Biochemist: A tryptophan stands out among the helices and strands of this site on serine–tRNA ligase. What are we starting from?

The target: MVLCEPEDSMEWYNKMWQYTVEFFRSLDIPVRTLECCSGDLADLKVKSCDVEAWSPRQKKYFEVGSCSTLGDAQARRLGIRAKGVNGNYYVHTLNNTVLATPRGLIAFLENNVQADGSIKIPQALRMYMGGKELICPTQK

The starting minibinder: GYEELMSMSDEEFLEYFREMLRGVDLAEIAARFFYDKMMELVEEMRGRGVRPRMIQIVERVDPESQAVNITIIIEREN

Folding the sequences together gives this model.
Amino acid sequence: MVLCEPEDSMEWYNKMWQYTVEFFRSLDIPVRTLECCSGDLADLKVKSCDVEAWSPRQKKYFEVGSCSTLGDAQARRLGIRAKGVNGNYYVHTLNNTVLATPRGLIAFLENNVQADGSIKIPQALRMYMGGKELICPTQK
Amino acid sequence: GYEELMSMSDEEFLEYFREMLRGVDLAEIAARFFYDKMMELVEEMRGRGVRPRMIQIVERVDPESQAVNITIIIEREN
Repeated sequence: MVLCEPEDSMEWYNKMWQYTVEFFRSLDIPVRTLECCSGDLADLKVKSCDVEAWSPRQKKYFEVGSCSTLGDAQARRLGIRAKGVNGNYYVHTLNNTVLATPRGLIAFLENNVQADGSIKIPQALRMYMGGKELICPTQK
Repeated sequence: GYEELMSMSDEEFLEYFREMLRGVDLAEIAARFFYDKMMELVEEMRGRGVRPRMIQIVERVDPESQAVNITIIIEREN
């Protein structure tokens, strides 16, 4: 969840969405995005984007992440007021599910498992895993 | 083999890899990735004259929802 200035919230929404897509693609996971805009009518400005990953097992896409902006509607419902806290505190909210585990883990495994049962580690992850290139079966 | 893996349910698939993934925390890796990306964005915003005063990045993996949530708080200078 991101709390930000009202005029910045759309930029944060688009960037968080972009980074979620980049994360999955850097893991060699094919993804598609689905954007839904529901707030074109009321004072509530709601925009949502789902990120779906390909499952070779099921031959379909399934949701692994999402990003939403609610403007000030959630803060108004919850009574979150910036002016009473710090004078410069801003109250727009964004909800971001970056990785829905175990779904995200399944997407990673399905798209990186090799014929011998090992899991290749995409180049983008190696800096976080000590340069390791494979996860090998320990019982085989 | 590979064909057998591709026919498994989600639960069977995760259980098959459980031991191989001992010590691997994809949620932690995701959090580190997004931290790096958010720092890049903050630097880009500074180049545009936006001056963040405090940045907190809070990563949380909820055992029930199993979601990685990132909260960022940014204040501008006056």

Structural biologist: The binder's first two helices lie near target R57 and L109, its third runs past target F23 and that tryptophan, W12, and its second strand pairs with a target strand. Structures and effects on binding alike are a model's predictions, plausible guesses rather than measurements. Each design is compared with the template, the best so far.

Biochemist: What does Q66R, in the second strand, do?

Structural biologist: Predicted affinity increases greatly, making this the template. Glutamine has a backbone hydrogen bond with target T101, which arginine only grazes. Binder F33 gains packing on target Y19 and E22, but the contacts don't readily explain so large a gain.

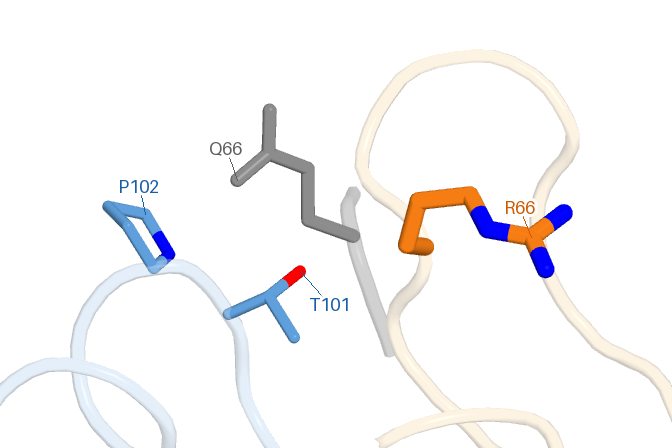
Q66R beside target T101 and P102, with the old side chain gray, the new one orange and the target blue. Only one of the repeated predictions is pictured each time, with dashes for its possible hydrogen bonds; a bond that most other predictions lack is treated as absent in the text.

Biochemist: And F34Q/R76E, in the third helix and second strand?

Structural biologist: The modelled interaction gets weaker. Polar glutamine gives up phenylalanine's packing on target M16, Y19, T20 and V98, while the charge reversal removes a salt bridge to target E5. The pose shifts, and either change could be responsible.

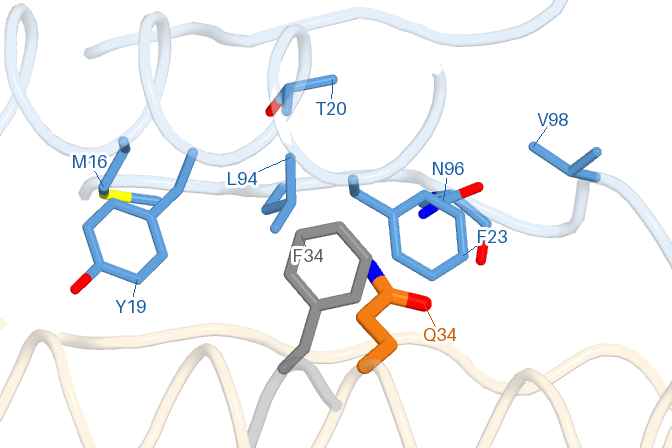
F34Q with target M16, Y19, T20, F23 and V98.

Biochemist: What about M6Y/D10Y, in the first two helices?

Structural biologist: They are predicted to be harmful. Binder position 6 still rests on target R57, but neutral Y10 cannot keep aspartate's salt bridge to that arginine, a plausible cost.

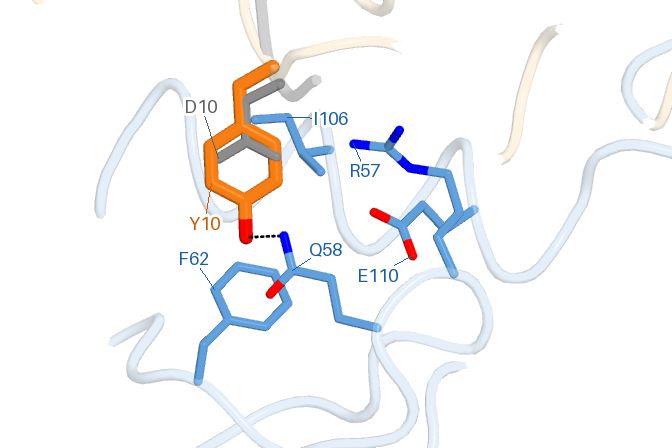
D10Y with target R57, Q58 and I106.

Biochemist: How does D36Y/A67S fare?

Structural biologist: It is expected to be a stronger binder and becomes the template. Position 36, on the third helix, has no steady contact either way. In the strand, alanine bonds to target T101 through its own backbone, whereas serine's side chain bonds to the T101 backbone. That may help, though neither change is isolated.

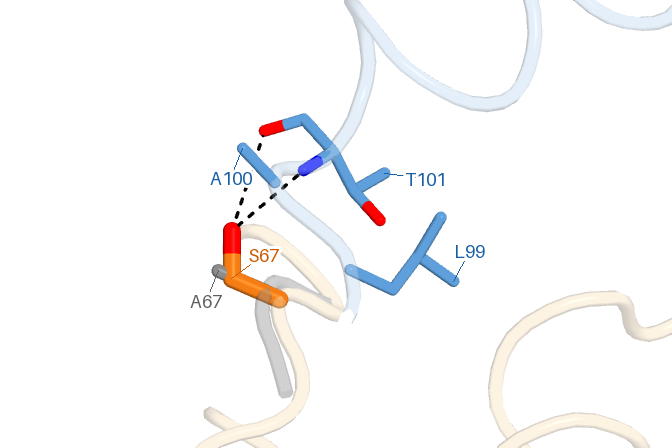
A67S near target L99, A100 and T101.

Biochemist: Suppose the second and third helices take F17W/F33V?

Structural biologist: Predicted affinity decreases sharply. Bulkier W17 keeps target L109 and I119 but loses V113. Small V33 keeps target F23, trading E22 for L125 and Y128. Both remain hydrophobic, so shape may be the problem.

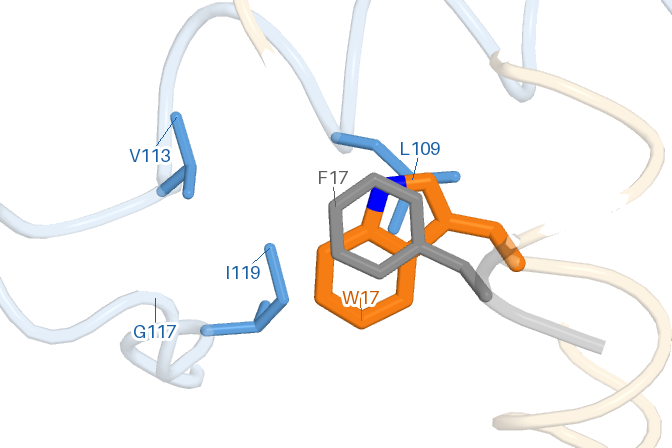
F17W with target L109, V113 and I119.

Biochemist: And I29L/I72Q?

Structural biologist: The pair is predicted to be highly deleterious. On the third helix, L29 keeps target L125 and Y128 and adds F23. In the strand, Q72 loses isoleucine's packing on target W12, M16 and L94 and its backbone pairing with L94, and the pose shifts. A polar group in that greasy spot is the likelier cause.

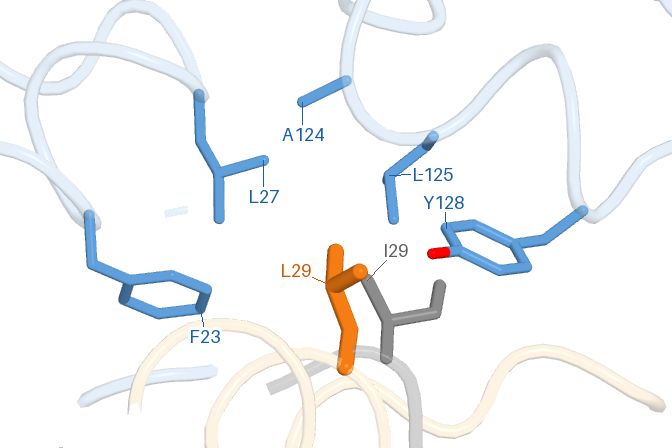
I29L with target F23, L125 and Y128.

Biochemist: What happens with K37L/R66G?

Structural biologist: The modelled interaction weakens. Leucine on the third helix packs against target Y19, E22 and F23 but forfeits lysine's salt bridge to E22. Flexible glycine loses the backbone bond and most of the packing that R66 has with target T101 in this template. Either could matter.

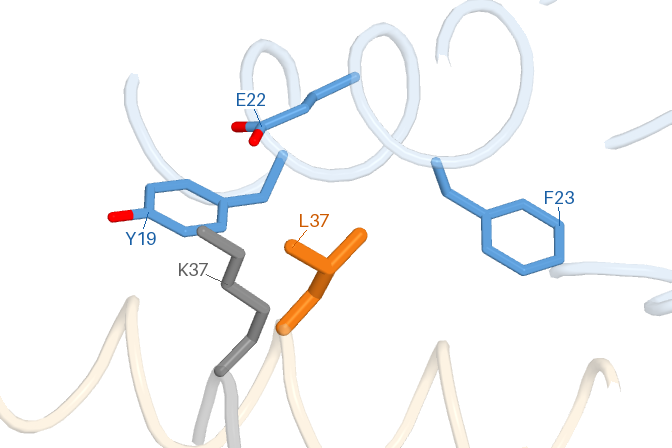
K37L with target Y19, E22 and F23.

Biochemist: What of Y16A/M20R, both in the second helix?

Structural biologist: They are predicted to be beneficial and are carried forward. Tyrosine has no steady contact, whereas A16 makes a backbone hydrogen bond with target T138. Arginine keeps methionine's packing on target I135 and trades P137 for a hydrogen bond to the C136 backbone. Together they may seat the helix better against the target's tail.

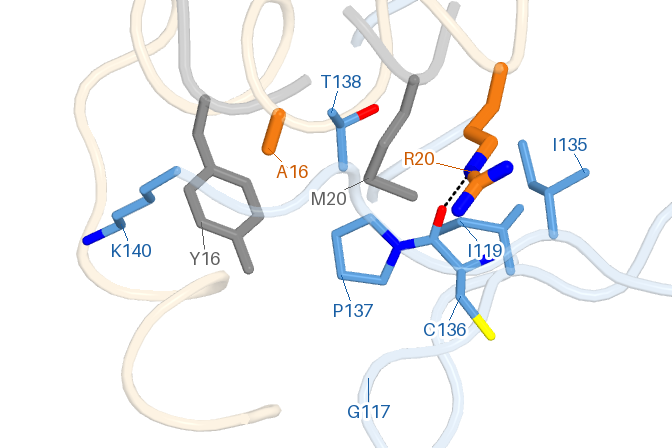
M20R and Y16A with target I135, C136, P137 and T138.

Biochemist: And F13P/E75D?

Structural biologist: Expect a much weaker binder. Proline keeps target R57 but loses phenylalanine's packing on L109 and E110, and probably strains the second helix. In the strand, the shorter aspartate hardly reaches target Y89, on which glutamate rests.

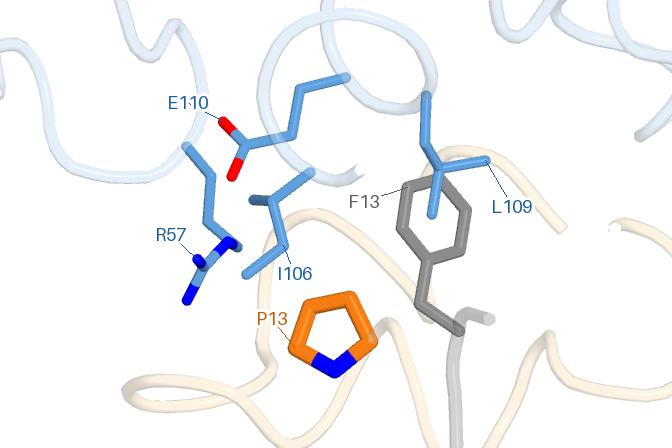
F13P with target R57, L109 and E110.

Biochemist: How about A30V/F34I, on the third helix?

Structural biologist: Predicted affinity falls steeply. Position 30 stays on target F23, while I34 keeps V98 and exchanges Y19 and T20 for F23. The pose shifts, perhaps because beta-branched side chains suit helices poorly and cannot match a ring's reach.

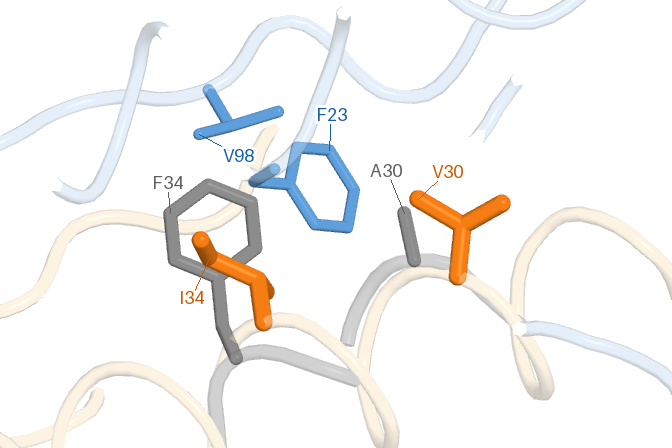
F34I and A30V with target F23 and V98, the old binder laid onto the new pose.

Biochemist: What does R20M/I70V give?

Structural biologist: A weaker modelled interaction. Methionine packs on target I135, C136 and P137 but lacks arginine's hydrogen bond, and binder A16 loses its bond to target T138. V70 keeps the strand pairing with target N96 and adds packing on M16 and V98, so position 20 seems the likelier cause.

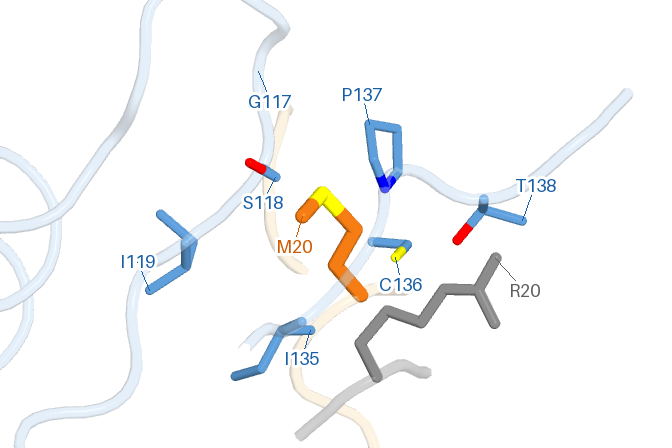
R20M with target I135, C136 and P137.

Biochemist: And F33S alone?

Structural biologist: It is predicted to be very harmful. In this template the ring lies across target Y19, E22 and F23, whereas serine merely brushes F23 and Y128. A small polar group presumably leaves that surface uncovered.

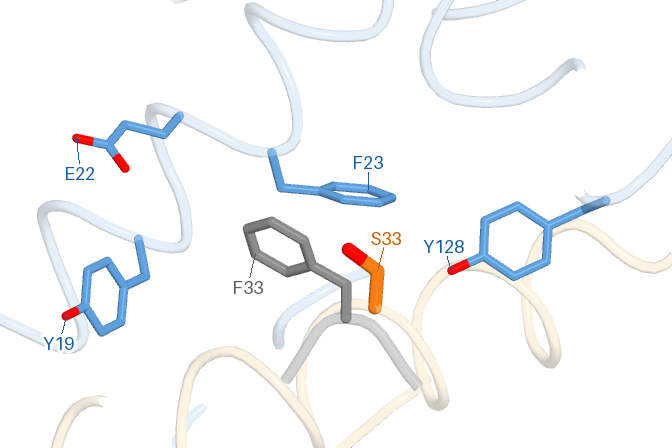
F33S with target Y19, E22, F23 and Y128.

Biochemist: What about A30V with N78Y, at the binder's end?

Structural biologist: Predicted affinity decreases. Valine touches target F23 just as alanine does, and position 78 moves from target N88 to Y89. Binder M38 and V42 lose target W12, which may contribute, though neither change can be singled out.

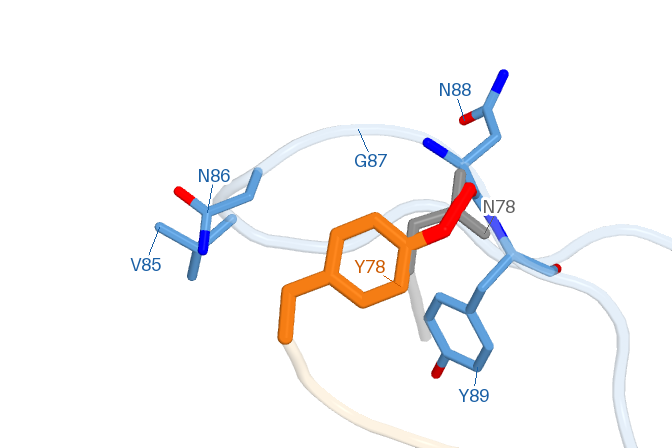
N78Y with target N88 and Y89, the old binder laid onto the new pose.

Biochemist: And V50S, in the loop after the third helix?

Structural biologist: That is predicted to be deleterious. Valine packs against target D8, while serine finds no steady partner, suggesting that nonpolar bulk is useful even beside an acid.

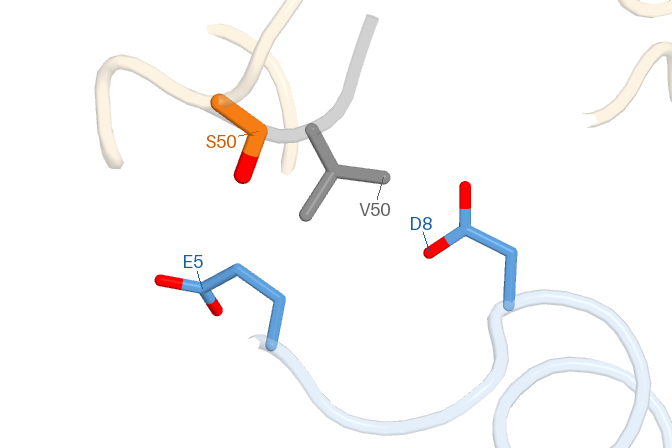
V50S near target E5 and D8.

Biochemist: How does E75Q do in the strand?

Structural biologist: It is expected to bind more weakly. Both side chains rest on target Y89, so local contacts don't explain it. Farther off, binder A16 and F17 lose contacts with the target's tail.

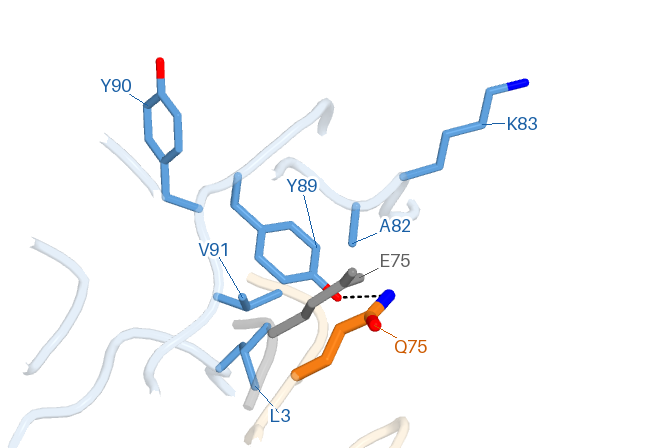
E75Q with target K83, Y89 and V91.

Biochemist: And N69Y, in the same strand?

Structural biologist: The modelled interaction gets weaker. Asparagine's hydrogen bond to target T97 gives way to packing alone, so a compact polar partner seems to suit that threonine better.

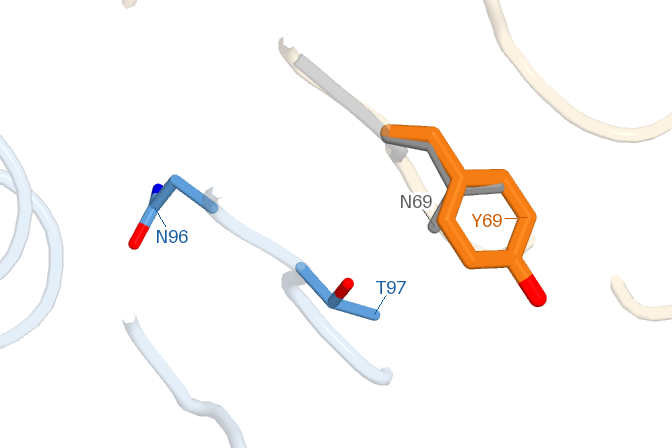
N69Y with target N96 and T97.

Biochemist: What does R20L do?

Structural biologist: Predicted affinity drops. Like methionine, leucine packs on target I135, C136 and P137 without bonding to the C136 backbone, and binder A16 again loses target T138. This isolated change suggests that arginine's hydrogen bond is worth more than extra packing.

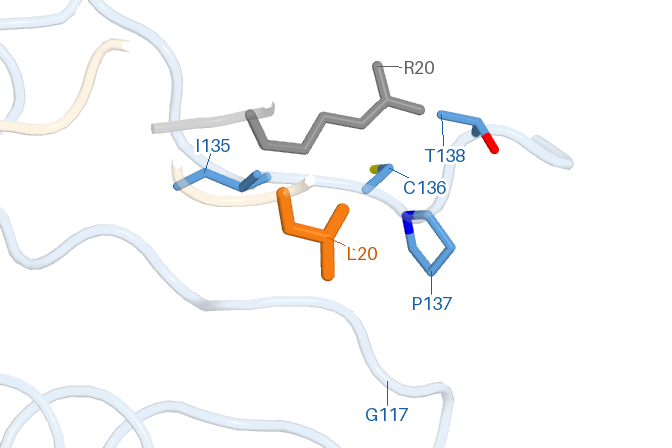
R20L with target I135, C136 and P137.

Biochemist: And E77F, near the strand's end?

Structural biologist: It is predicted to be harmful. Glutamate has no steady contact, and the ring only skims target E5, an unpromising partner for a hydrophobe. Binder M45 and V50 lose target D8, so the cost may be indirect.

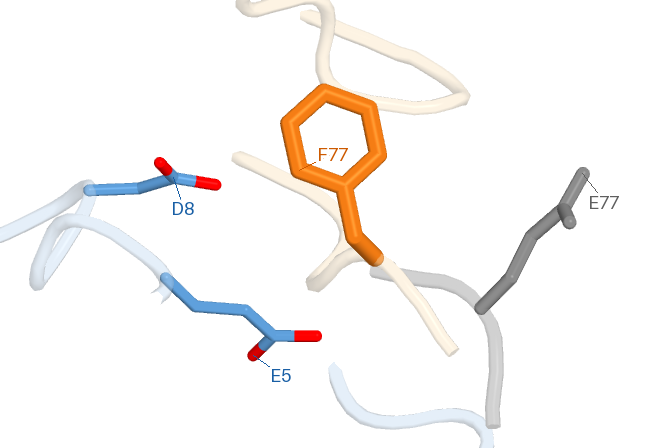
E77F near target E5 and D8, the old binder laid onto the new pose.

Biochemist: What about V24I/F33L?

Structural biologist: The modelled interaction gets much weaker. Loop position 24 keeps target M129. L33 keeps target F23 but leaves Y19 and E22 for A124, L125 and Y128. Given the valine and serine designs, losing the ring is the likelier explanation.

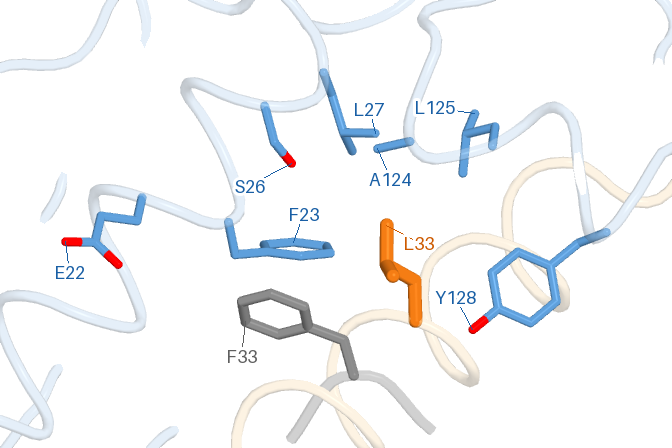
F33L with target E22, F23, A124, L125 and Y128.

Biochemist: Which design comes out best overall?

Structural biologist: The one combining Q66R, D36Y/A67S and Y16A/M20R. It has a confidently modelled interface and is expected to bind far more strongly than the start.

Its sequence: GYEELMSMSDEEFLEAFRERLRGVDLAEIAARFFYYKMMELVEEMRGRGVRPRMIQIVERVDPESRSVNITIIIEREN

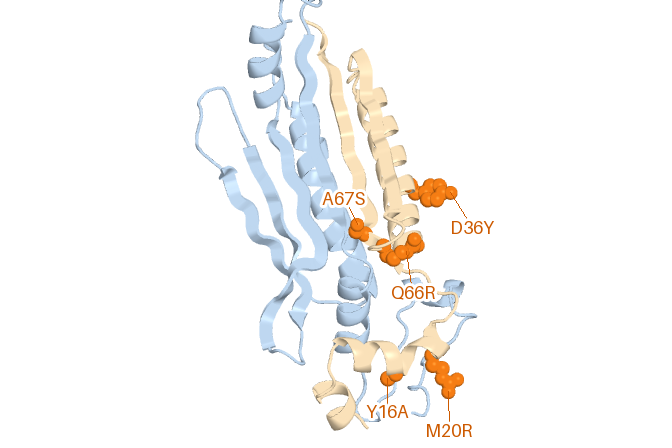
The final complex, target pale blue and binder pale orange, with side chains that differ from the start as orange spheres.

Biochemist: So what does this target want?

Structural biologist: The predictions favor a hydrophobic core: binder F33 and F34 over the target helix bearing Y19 and F23, I72 against target W12, M16 and L94, and F13 and F17 on target L109. F33 has the most direct support, since the others change only in pairs. The binder's second strand pairs backbone to backbone with the target, with arginine favored over glutamine at 66.

Around that core, they favor binder R20 bonding to the target's C136 backbone, N69 bonding to target T97, nonpolar V50 on target D8, and glutamate at 75. Less certainly, they favor salt bridges from binder D10, K37 and R76 to target R57, E22 and E5 or D8. They disfavor smaller or polar replacements in the core, proline in the second helix, aromatics at the strand's end, and trading hydrogen bonds or salt bridges for packing alone.